# Changing a nanobody against an ATP-dependent DNA helicase

The target is an ATP-dependent DNA helicase from Protostomia, possibly a single domain of it: MSVECRKSKKYYIDGVFDLCLKDEFAAFLLYEVLPGYYTFNKQNRSFQRRRRGTPVEGHPGIFHEHTLGRIYTIHPNNRECYHLRMLLNFVKGPTSFKTLKSMNGILYPTYQAACLALGLLEGDNHWSDTLIDARIK

The starting nanobody, numbered sequentially along its chain: QVQLVESGGALVQPGGSLRLSCAASGFTVSDHTMRWYRQAPGKEREWVAGMADDSDITSYEDSVKGRFTISRDDARNTVYLQMNSLKPEDTAVYYCNVGLSGSYWGQGTQVTVSS

All structures and effects described here come from a prediction model and may not reflect real binding.

## G99S and S101D

Consider G99S and S101D in the nanobody's CDR3. Do they raise, lower, or preserve predicted binding?

Result: They raise it, and this design becomes the parent sequence. G99 only grazes target F28, whereas serine packs against it and hydrogen-bonds to the target's E24 backbone. D101 makes no lasting contact, so serine is the likelier contributor, though neither change is tested alone.

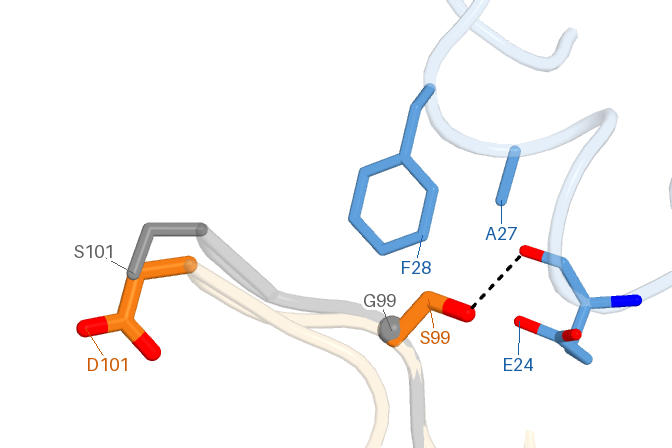
G99S and S101D near target E24, A27 and F28, with old side chains gray, new ones orange and target residues blue. Throughout, dashed lines are the polar contacts of just the one model drawn; only those that persist from model to model count as bonds in the text.

## S55E, S59G and G102I

Judge the S55E, S59G and G102I variant: does predicted binding drop?

Result: No, it climbs, and all three changes carry forward. The contacts don't explain why. In CDR2, position 55 stays off the target and G59 gives up most of serine's contact with target L21. In CDR3, I102 only skims target F28, as glycine did.

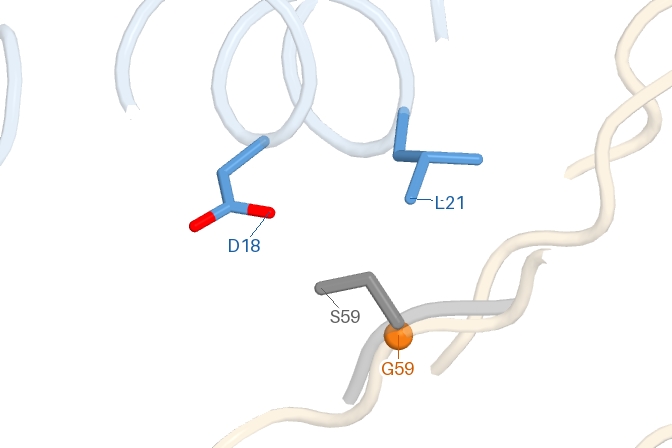
S59G near target D18 and L21.

## R35H, G59M and S103W

Does the R35H, G59M and S103W variant lose predicted affinity?

Result: Yes, a great deal, and the model cannot place it reliably. In the parent, CDR1's R35 hydrogen-bonds to the backbone of target C20 and L21, which the shorter histidine may not reach. The bulkier M59 and W103 could also contribute.

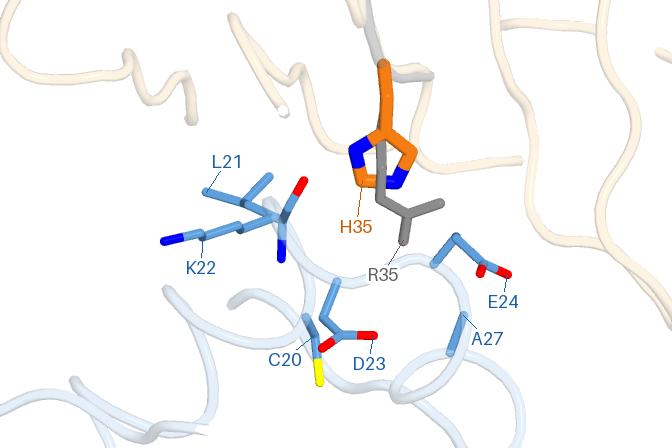
R35H laid onto the parent's pose, near target C20, L21, K22, D23, E24 and A27.

## A52N

Consider A52N in CDR2. Does it raise, lower, or preserve predicted binding?

Result: It lowers it. Alanine packs against target T95, and asparagine hydrogen-bonds to it instead. However, nanobody I57 loses its packing on target L21 and S96, and nanobody D53 leaves target T99. The larger side chain seems to unsettle its neighbors.

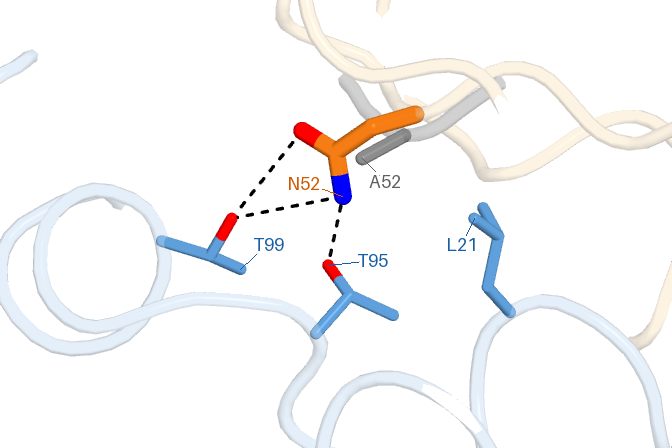
A52N near target L21, T95 and T99.

## D54L and T58P

Judge the CDR2 variant D54L and T58P: does predicted binding drop?

Result: No, it holds about steady, and the parent stays. Leucine gives up the salt bridge to target K98 but packs against K98, S102, G105 and L107. Position 58 remains marginal. Elsewhere, nanobody W47 loses its hydrogen bond to target L21 while other bonds form, so gains and losses may cancel.

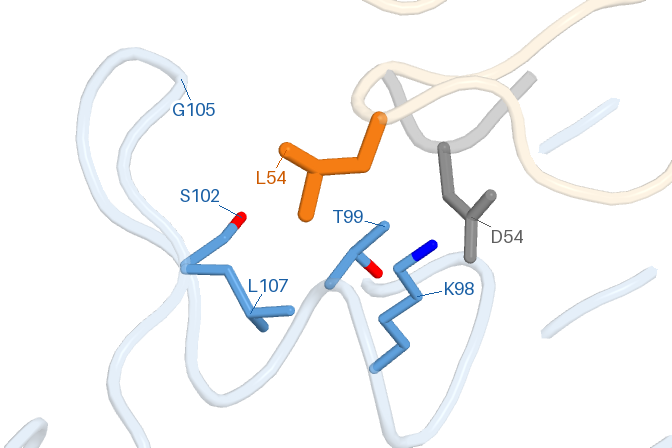
D54L near target K98, T99, S102, G105 and L107.

## G59W, N97H and I102W

Does the G59W, N97H and I102W variant lose predicted affinity?

Result: Yes, severely, with no dependable model of the complex. The original residues only brush target L21, E24 and F28, respectively. Each replacement brings a bulky ring, so crowding is plausible, but no single culprit can be identified.

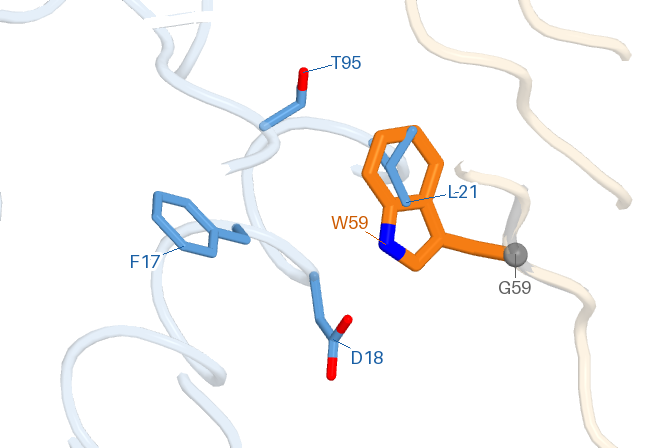
G59W laid onto the parent's pose, near target F17, D18, L21 and T95.

## D31G and L100V

Consider D31G in CDR1 and L100V in CDR3. Do they raise, lower, or preserve predicted binding?

Result: They roughly preserve it, and neither is kept. G31 drops a faint contact with target N104 and G105, while V100 grazes target F28 as leucine did. Both positions appear peripheral.

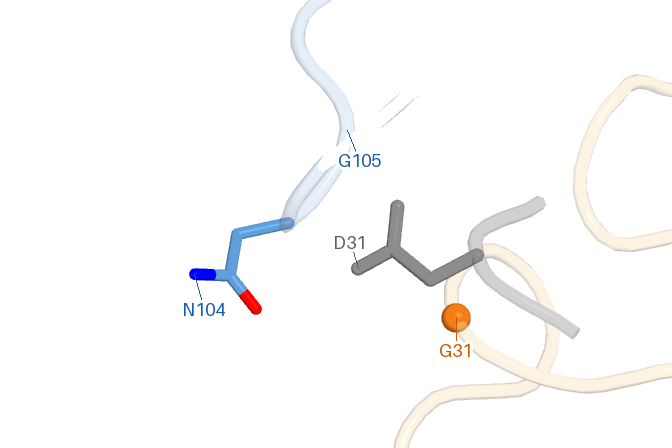
D31G near target N104 and G105.

## D53P, S99P and L100S

Judge the D53P, S99P and L100S variant: does predicted binding drop?

Result: Yes, it drops steeply. P99 packs on target A27 and F28 but cannot donate serine's hydrogen bond to the E24 backbone. P53 loses the packing on target T99, and position 100 stays marginal. The prolines may also distort their loops.

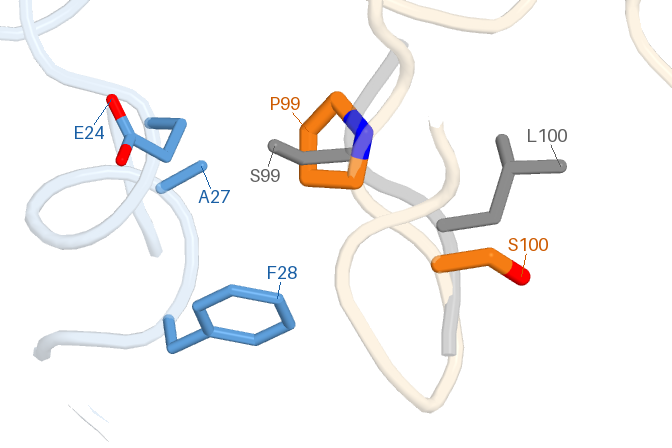
S99P and L100S near target E24, A27 and F28.

## D54E

Does the D54E variant lose predicted affinity?

Result: No, predicted affinity is about the same, so the parent stays. Glutamate keeps the salt bridge and packing with target K98, and its extra length reaches target T99 without evident benefit.

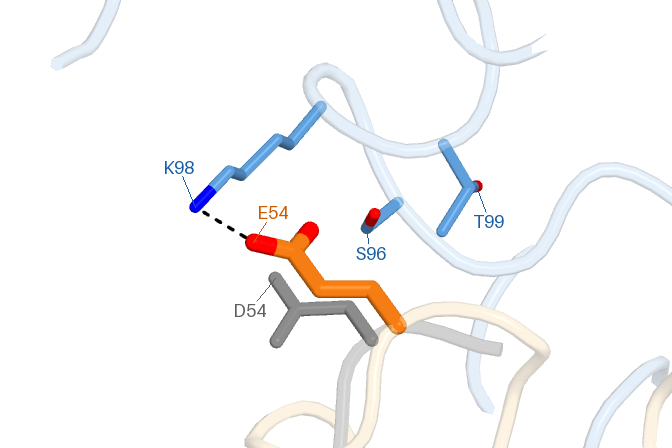
D54E near target S96, K98 and T99.

## D101G and S103Q

Consider D101G and S103Q in CDR3. Do they raise, lower, or preserve predicted binding?

Result: They lower it. Glutamine still packs on target F28, but swaps serine's hydrogen bond to target E24 for one to that residue's backbone, adding packing there. Position 101 hardly touches the target either way. These contacts don't clearly explain the loss, though glycine could loosen the loop.

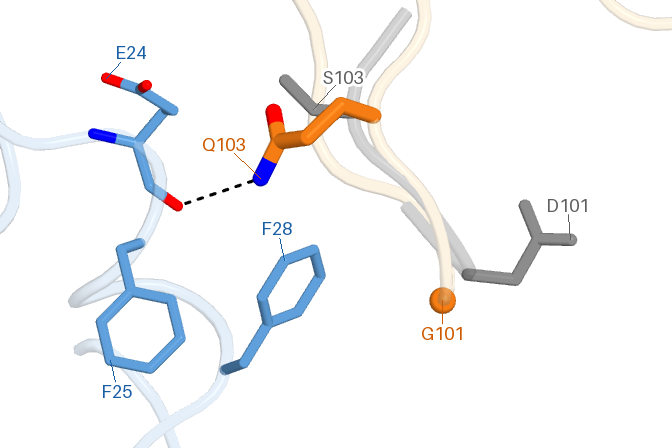
S103Q and D101G near target E24, F25 and F28.

## A52V, T58P and N97G

Judge the A52V, T58P and N97G variant: does predicted binding drop?

Result: Yes, sharply, and the model finds no convincing placement. T58P was tolerated alongside D54L, which points toward the other changes. Valine may crowd the spot where alanine meets target T95, or G97 may destabilize the base of CDR3.

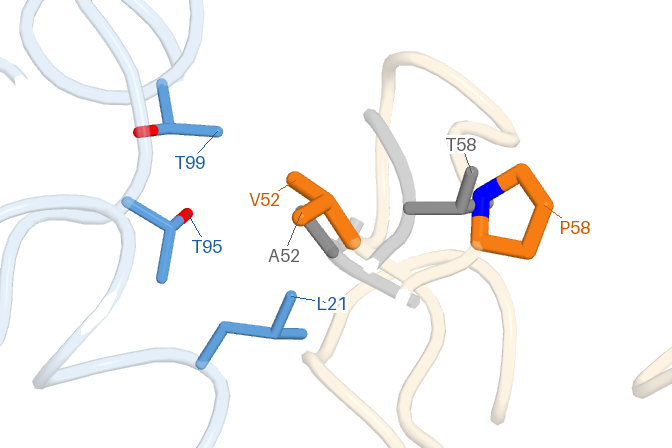
A52V and T58P laid onto the parent's pose, near target L21, T95 and T99.

## D31S, A52P and G59Q

Does the D31S, A52P and G59Q variant lose predicted affinity?

Result: Yes, the predicted loss is large. S31 remains peripheral. P52 and Q59 now pack on target L21, while nanobody W47 and I57 stop doing so. The newcomers may be displacing better partners for that leucine.

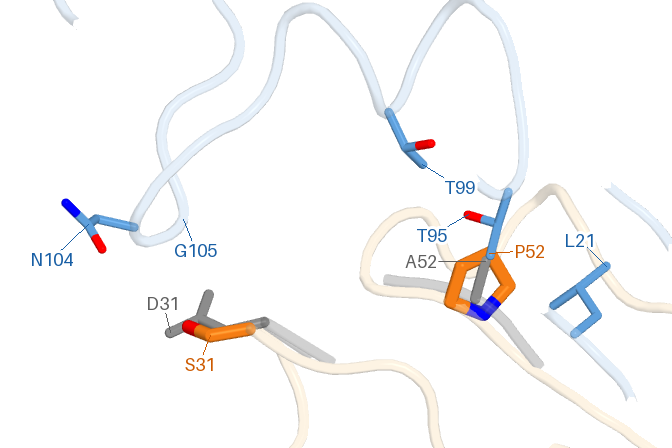
A52P and D31S near target L21, T95, T99, N104 and G105.

## I102L

Consider I102L. Does it raise, lower, or preserve predicted binding?

Result: It essentially preserves it, and isoleucine stays. These similarly sized hydrophobic side chains only skim target F28, so their branching probably matters little.

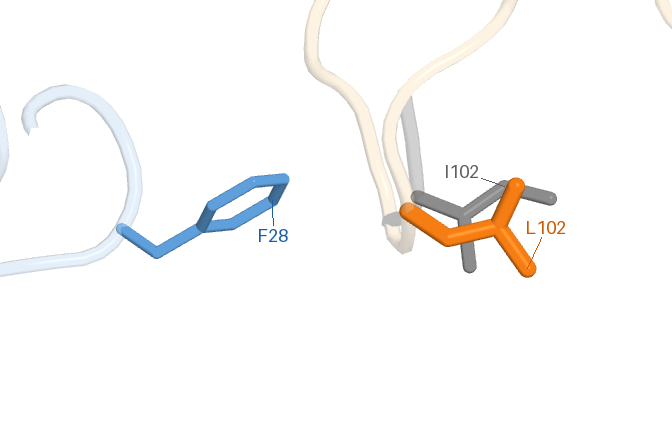
I102L near target F28.

## T33Q and G59M

Judge the T33Q and G59M variant: does predicted binding drop?

Result: Yes, by a wide margin. In CDR1, T33 packs on target L21, whereas glutamine packs on target T95 and hydrogen-bonds to the G93 backbone. M59 reaches target D18 and L21, and nanobody W47 again loses its L21 packing. Disturbing the fit around this leucine looks costly.

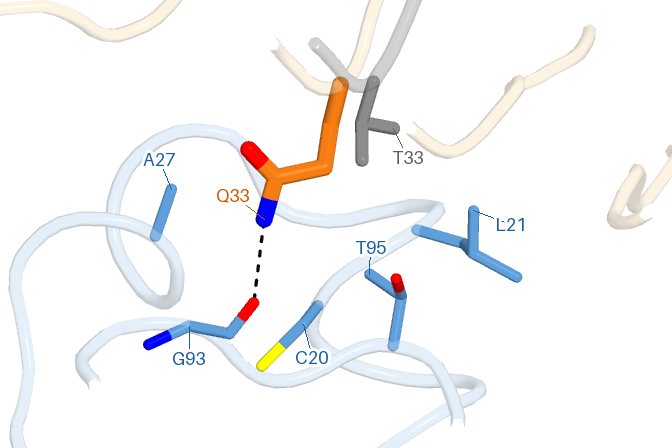
T33Q near target C20, L21, A27, G93 and T95.

## D54N

Does the D54N variant lose predicted affinity?

Result: No, predicted affinity is roughly preserved, and the parent stays. Neutral asparagine still packs on target K98 without the salt bridge, suggesting that a charge at this nanobody position is dispensable.

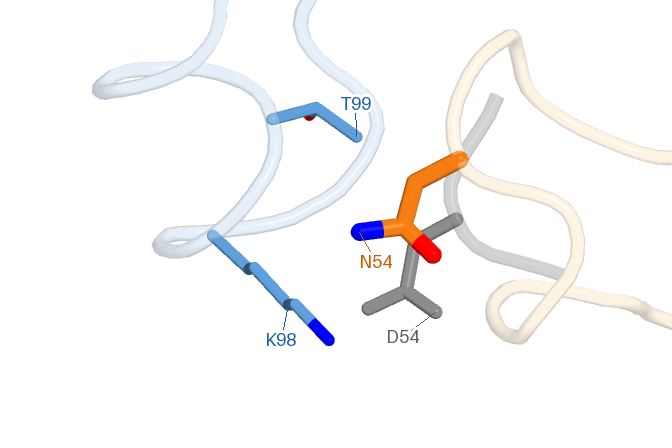
D54N near target K98 and T99.

## D54V

Consider D54V. Does it raise, lower, or preserve predicted binding?

Result: It raises it, giving a new parent sequence. Valine packs on target K98 and T99, and nanobody D56 takes over the K98 salt bridge. Nanobody I57 gains contact with target T95, while A52 and D53 lose their packing. The design with leucine brought no gain, so valine's compact, branched shape may matter more than hydrophobicity alone.

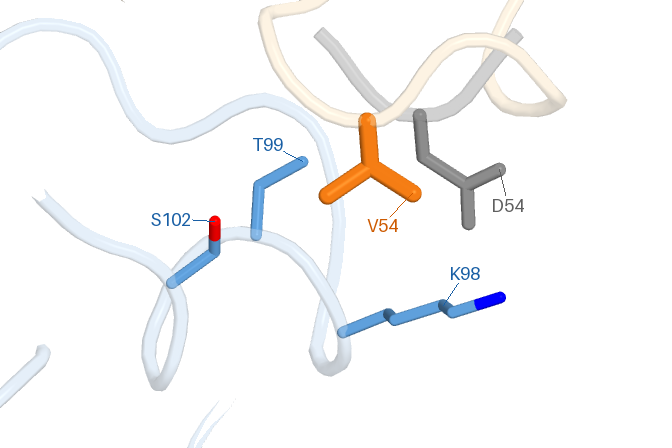
D54V near target K98, T99 and S102.

## S99Y and I102N

Judge the S99Y and I102N variant: does predicted binding drop?

Result: Yes, heavily. Tyrosine packs on target F28 but loses the hydrogen bond to the E24 backbone, and nanobody S103 comes away from F28. N102 stays marginal. As with proline, the missing bond at position 99 is a plausible cause, though the change is not isolated.

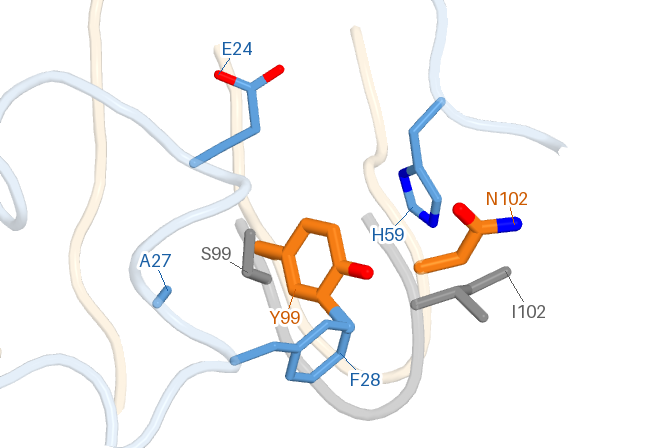
S99Y and I102N near target E24, A27, F28 and H59.

## T33I, R35G and G50D

Does the T33I, R35G and G50D variant lose predicted affinity?

Result: Yes, drastically, with no trustworthy binding arrangement. G35 has no side chain to replace arginine's bonds to the target's C20 and L21 backbone. I33 alters a partner of target L21, and D50 in CDR2 likely puts a charge beside that leucine. Any of these could contribute.

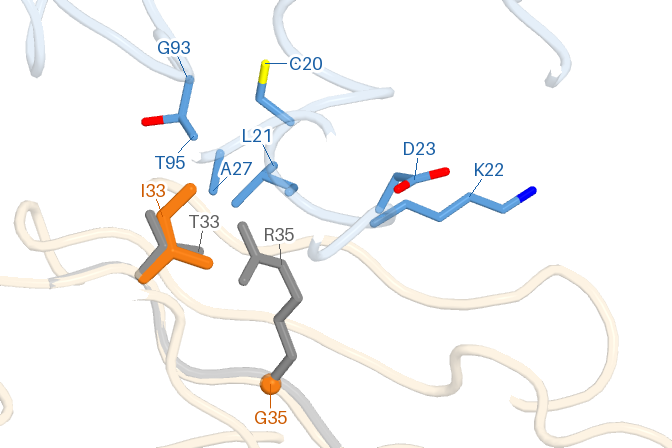
T33I and R35G laid onto the parent's pose, near target C20, L21, K22, D23, A27, G93 and T95.

## The final design

The best design carries D54V, S55E, S59G, G99S, S101D and G102I. Its interface is modelled with confidence, and it is predicted to bind far better than the starting nanobody.

Final sequence: QVQLVESGGALVQPGGSLRLSCAASGFTVSDHTMRWYRQAPGKEREWVAGMADVEDITGYEDSVKGRFTISRDDARNTVYLQMNSLKPEDTAVYYCNVSLDISYWGQGTQVTVSS

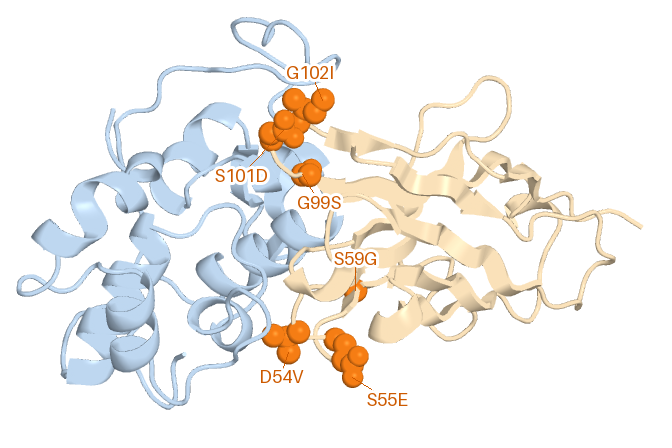
The final complex, with the target pale blue, the nanobody pale orange and side chains that differ from the start as orange spheres.

## What this target wants from a binder

The predictions favor snug packing around target L21, supplied by nanobody T33, I57 and framework W47. Hydrogen bonds secure the neighboring target backbone: from the long R35 to C20 and L21, from W47 to L21, and from framework Y37 to K22 and E24. Nanobody W105 also packs on target E24.

Near target F28, they favor small polar residues, with nanobody S99 and S103 packing on the ring and S99 bonding to the target's E24 backbone. At target K98 and T99, they favor a compact valine at nanobody position 54, with D56 supplying the salt bridge.

They disfavor enlarging nanobody positions 52 and 59 or replacing T33, R35 or S99, although only A52N among those changes is tested alone. Across these designs, a new contact tends not to pay when it costs the existing packing around target L21.